# Side-chain changes in a minibinder against a HAD hydrolase family protein

A proline in a surface loop is the landmark of this site on the target, a HAD hydrolase family protein from Acidobacteriota. A 71-residue minibinder lies across this loop and the neighbouring helices. All structures and outcomes here are computed, and none rests on measured binding.

Target sequence: MGLENLARIRAIVSDVDGVLTGGEIVVTESGENKTFNVRDGLGMSLFLKAGFQFALLSGRESKAVRLRARELGLGAVKVGRLDKETAFAEILSELNLEADQVAYIGDDLPDLAPIRLAGIGFCPANAVDEVRAAADYVIPVEGGRGVVRHVVEMILKSQNLWERCVAAFEPRGTVSAES

Starting binder: MRRRLTPEELAREAQRMFDEVLAEIEGADGEEAFRIYNEAARAIASGELRKAYGEERMVRLFDAALERMQQ

The binder's second and fourth helices flank that proline, the target's Pro140. Each trial changes the parent sequence, meaning the best binder so far.

## 1. Met69 to His

The Met69 to His variant is predicted to engage the target far less strongly than the parent sequence. In the binder's fourth helix, methionine touches the target's Leu3, Lys157 and Ser158, whereas histidine reaches only Leu3. A shorter, rigid ring probably cannot span this patch as the flexible chain does.

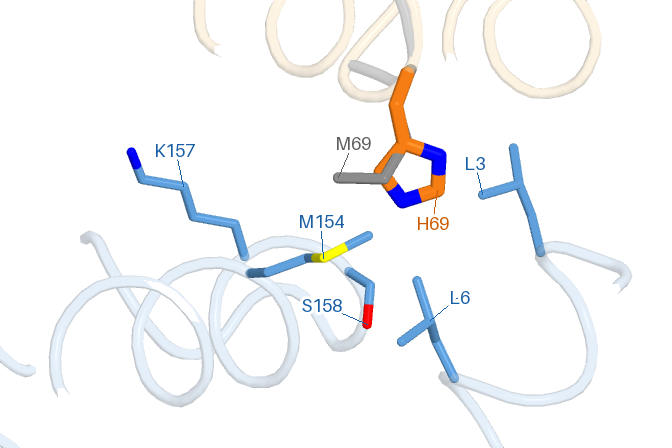
Met69 to His beside the target's Leu3, Lys157 and Ser158, with the old side chain gray, the new one orange and target residues blue. Throughout, dashed lines are the polar contacts of just the one model drawn; a bond that most other predictions lack is treated as absent in the text.

## 2. Arg42 to Leu and Arg50 to His

The binder is modified through Arg42 to Leu and Arg50 to His, and its predicted affinity falls. Arg42, in the second helix, hydrogen-bonds to the target backbone at Arg132 and Ala135; leucine merely rests against Arg132. In the third helix, His50 loses the salt bridge to the target's Glu142. Either loss could be responsible.

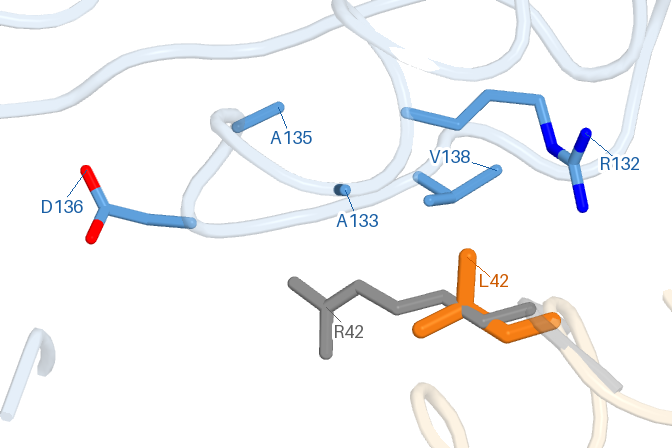
Arg42 to Leu near the target's Arg132 and Ala135.

## 3. Phe62 to Trp

With Phe62 changed to Trp, interaction with the target is predicted to be favoured. This fourth-helix residue keeps its contacts with the target's Ile139, Pro140 and Met154 and adds Tyr137. The larger ring likely covers more of this hydrophobic surface, outweighing the loss of the binder's Glu31 hydrogen bond and Tyr37 packing on the target's Val138. Trp62 is carried forward.

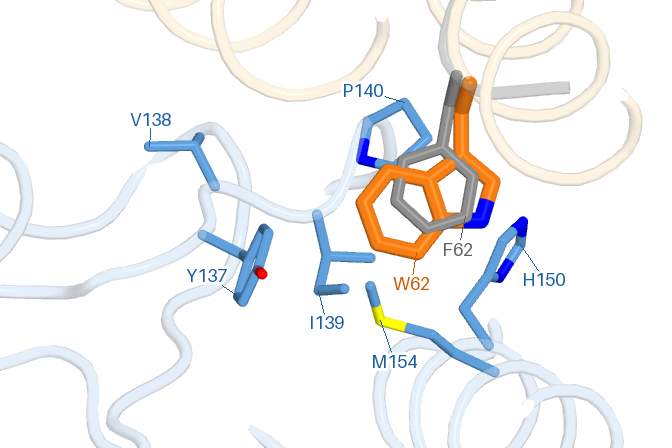
Phe62 to Trp among the target's Tyr137, Ile139, Pro140 and Met154.

## 4. Arg42 to Tyr and Val59 to Glu

The binder bearing Arg42 to Tyr and Val59 to Glu is expected to engage the target far less tightly than the parent sequence. Tyrosine still bonds to the target backbone at Arg132, but not at Ala135, and the binder's Asn38 loses its bond to the target's Val138. Glu59, in the fourth helix, gains contact with the target's Val141 and a hydrogen bond to His150, yet burying its charge beside Pro140 may be costly. The two effects cannot be separated.

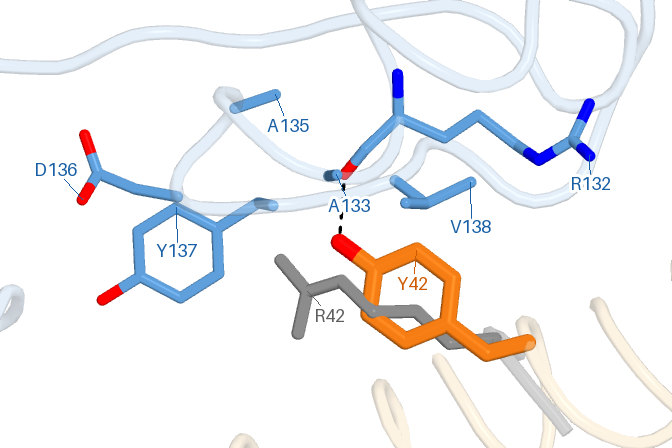
Arg42 to Tyr near the target's Arg132, Ala135 and Val138.

## 5. Ile44 to Gln

With Ile44 to Gln, the modelled association seems to hold. Isoleucine, in the second helix, has no lasting contact with the target, while glutamine leans on the target's Arg132. This peripheral contact apparently adds little, and the change is not kept.

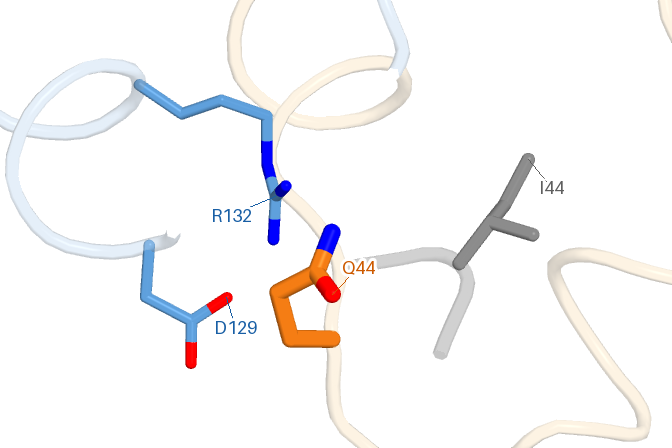
Ile44 to Gln near the target's Asp129 and Arg132, with the old binder laid onto the new pose.

## 6. Ala41 to Met

The Ala41 to Met variant is predicted to engage the target about as strongly as the parent sequence. Both side chains lie against the target's Val138, so the extra length finds no new partner. Nearby, the binder's Tyr37 and Asn38 each give up a contact. Alanine stays.

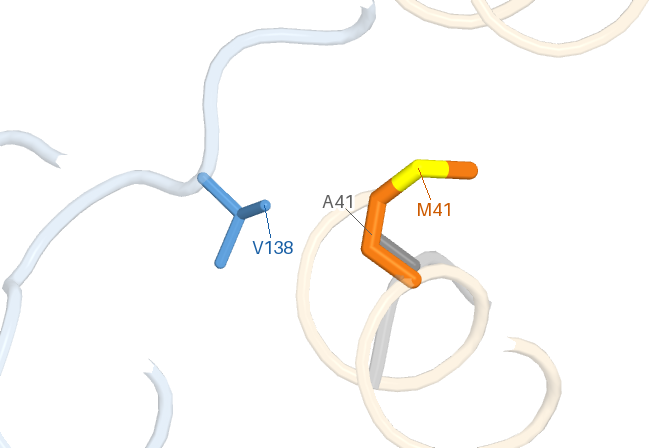
Ala41 to Met against the target's Val138.

## 7. Val59 to Ile

The binder is modified through Val59 to Ile, and its computed affinity holds steady. Isoleucine extends the packing from the target's Pro140 to Val141, and the binder's Tyr37 regains contact with the target's Val138. These additions bring no clear advantage, so the parent sequence stands.

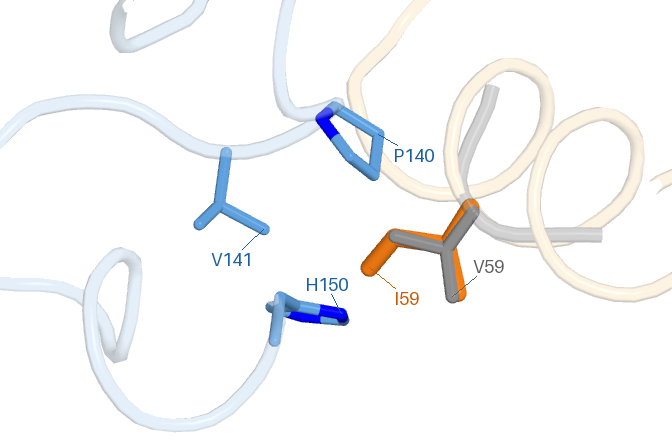
Val59 to Ile beside the target's Pro140 and Val141.

## 8. Glu31 to Leu and Asn38 to Tyr

Under Glu31 to Leu and Asn38 to Tyr, interaction is predicted to be strongly disfavoured. In the parent sequence, Glu31 touches the target's Leu3 near the like-charged Glu4, and Asn38 hydrogen-bonds to the target backbone at Asp136 and Val138. The variant has no reliable placement, so its contacts are unknown. Plausibly, a bulky ring cannot replace the compact amide.

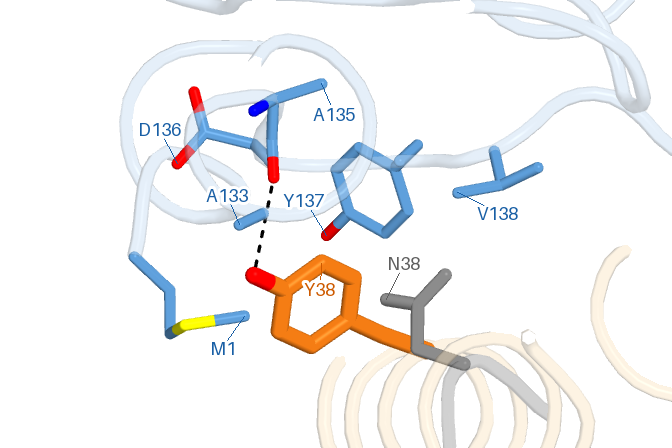
Asn38 to Tyr near the target's Asp136, Tyr137 and Val138.

## 9. Asn38 to Tyr and Met69 to Ser

The binder bearing Asn38 to Tyr and Met69 to Ser is expected to engage the target far less tightly than the parent sequence. Again its position on the target is uncertain. Tyr38 is common to both such variants, which casts suspicion on it, although serine is also probably too short to replace methionine's packing.

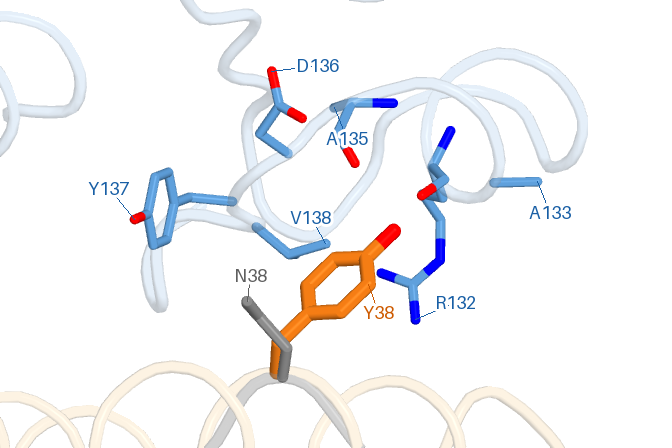
Asn38 to Tyr near the target's Asp136 and Val138, with the variant laid onto the earlier design's pose.

## 10. Ala45 to Gly and Val59 to Ile

With Ala45 to Gly and Val59 to Ile, the modelled association seems to improve. Gly45, in the loop after the second helix, only grazes the target's Arg132, where alanine had no steady contact. Ile59 again reaches the target's Val141, and the binder's Arg50 gains a hydrogen bond to the target's Pro140 backbone. Since Ile59 alone was neutral, glycine probably contributes, independently or together with it, perhaps by letting the loop relax. Both changes are carried forward.

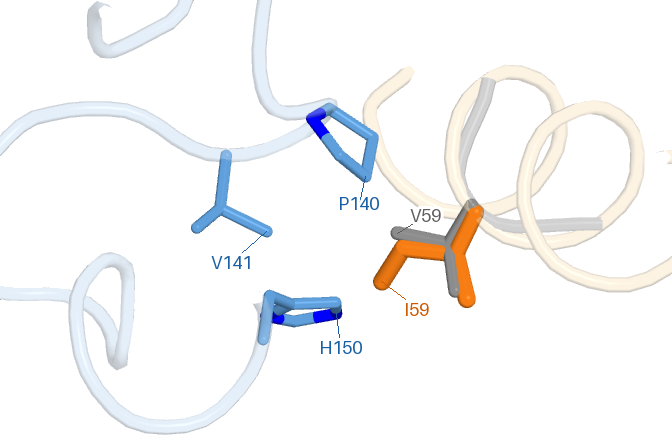
Val59 to Ile near the target's Pro140, Val141 and His150.

## 11. Ala23 to Pro and Glu39 to Asp

The variant with Ala23 to Pro and Glu39 to Asp is predicted to engage the target less strongly than the parent sequence. Neither position steadily touches the target before or after, so contacts offer no explanation. Proline and aspartate are poorer helix formers and may unsettle the binder's first and second helices.

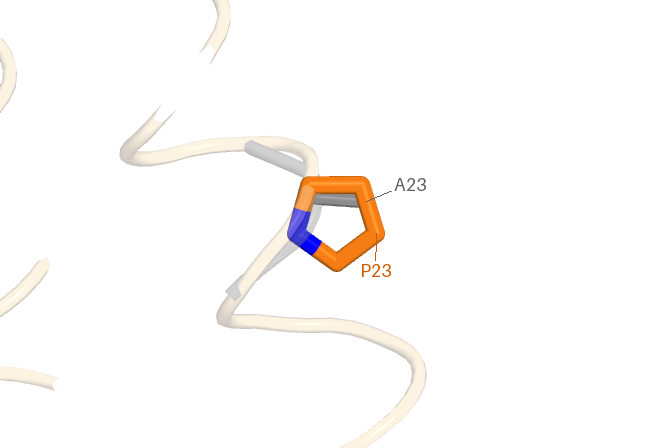
Ala23 to Pro, with no target residue close enough to be drawn.

## 12. Arg50 to Lys and Met69 to Gln

The binder is modified through Arg50 to Lys and Met69 to Gln, and its predicted affinity falls sharply. Lysine keeps the charge but loses arginine's links to the target's Glu142 and Pro140. Gln69, like histidine earlier, retains only the target's Leu3, suggesting that this patch prefers a long nonpolar chain. Both changes may contribute.

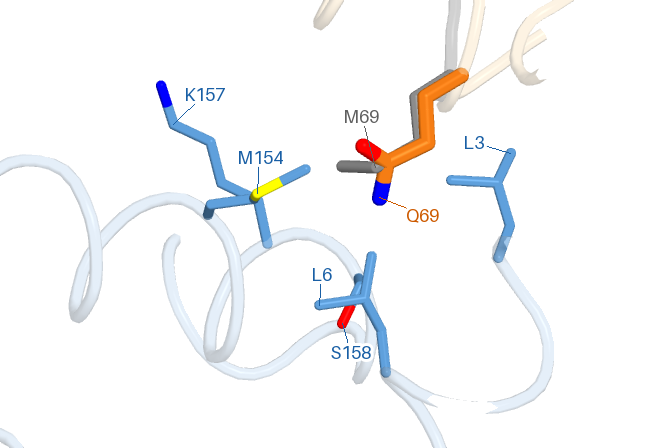
Met69 to Gln near the target's Leu3, Lys157 and Ser158.

## 13. Glu13 to Ala and Met58 to Arg

Under Glu13 to Ala and Met58 to Arg, interaction is predicted to be strongly disfavoured. Position 13 of the binder makes no steady target contact in either form. Arg58, in the fourth helix, keeps methionine's packing on the target's Pro140, adds Ala125 and bonds to the Pro140 backbone. However, the binder's Tyr37 and Arg50 both lose their hold on that proline, so the new arginine may be displacing them.

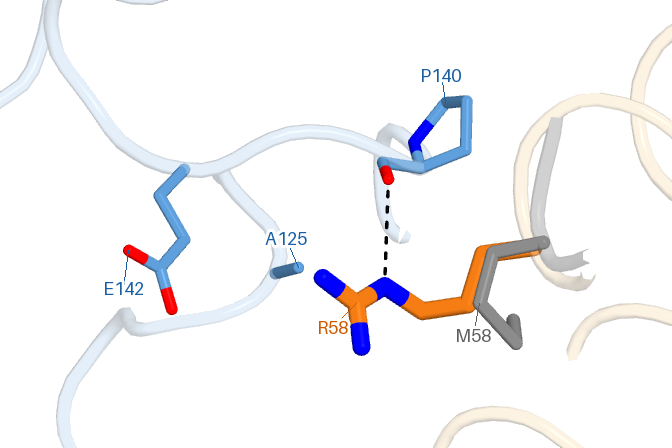
Met58 to Arg near the target's Ala125, Pro140 and Glu142.

## 14. Arg42 to Leu and Met58 to Glu

The binder bearing Arg42 to Leu and Met58 to Glu is expected to engage the target less tightly than the parent sequence. Leu42 again forfeits arginine's hydrogen bonds, although the backbones of the binder's Ala41 and Gly45 now bond to the target's Arg132. Glu58 still touches the target's Pro140, but the binder's Tyr37 and Arg50 lose that contact. Either charge at position 58 may disturb this cluster, though neither is tested alone.

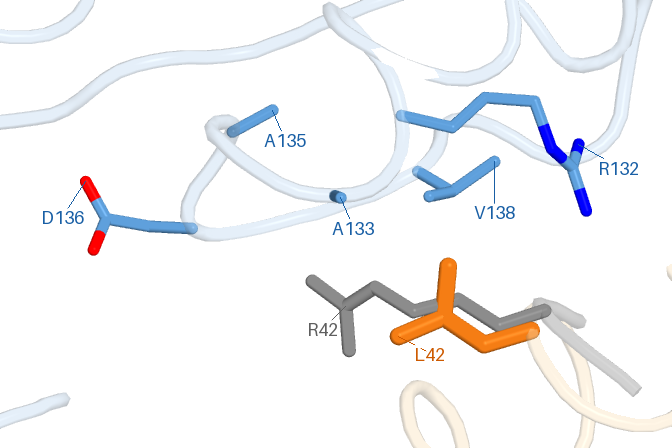
Arg42 to Leu beside the target's Arg132, Ala135 and Asp136.

## 15. Arg42 to Tyr and Arg50 to Lys

With Arg42 to Tyr and Arg50 to Lys, the modelled association seems to deteriorate. Tyr42 only brushes the target's Arg132, and Lys50 sits loosely by its Ala125, Asn126 and Glu142. A new backbone bond from the binder's Ala41 to the target's Arg132 apparently cannot offset the lost polar links, which may depend on arginine's reach and branched tip.

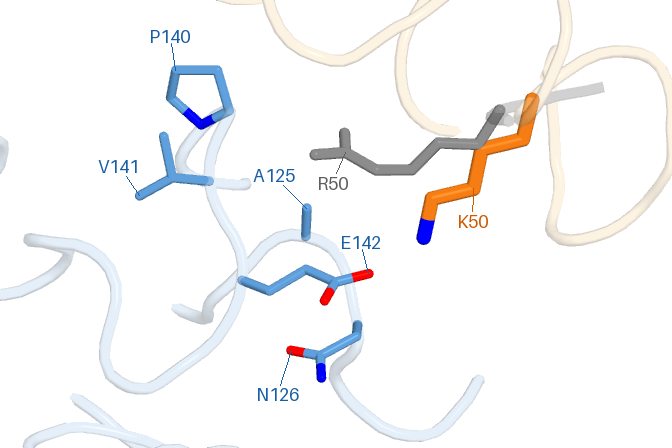
Arg50 to Lys near the target's Ala125, Asn126 and Glu142.

## What the target wants from a binder

The best design comes from trial 10 and combines Phe62 to Trp, Ala45 to Gly and Val59 to Ile. It is predicted to bind far better than the starting binder, with a confidently modelled interface.

Final binder: MRRRLTPEELAREAQRMFDEVLAEIEGADGEEAFRIYNEAARAIGSGELRKAYGEERMIRLWDAALERMQQ

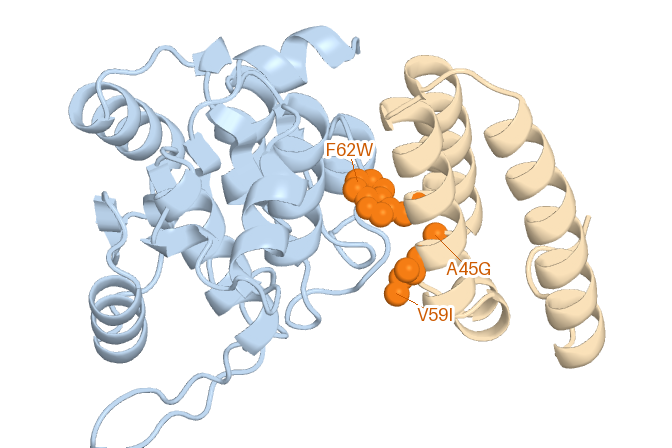
The final complex, with the target pale blue, the binder pale orange and side chains that differ from the start as orange spheres.

The predictions favour a hydrophobic core on the binder's fourth helix. Position 62 suits a large aromatic ring across the target's Tyr137, Ile139, Pro140 and Met154, and position 69 suits methionine spanning the target's Leu3, Lys157 and Ser158. Nonpolar Met58 and Ile59 cover the target's Pro140, with Gly45 favoured alongside Ile59. Extra bulk at binder position 41 or a polar contact from 44 brings no predicted gain.

Around this core, the favoured designs keep Asn38 and Arg42 bonded to the target's backbone, and Arg50 paired with its Glu142. The evidence here is less direct, because these residues are only changed in pairs with others. The predictions argue against polar replacements for the binder's Met69 and, more tentatively, against tyrosine at 38, loss of either arginine, charges at 58 or 59, and helix-weakening substitutions even away from the interface.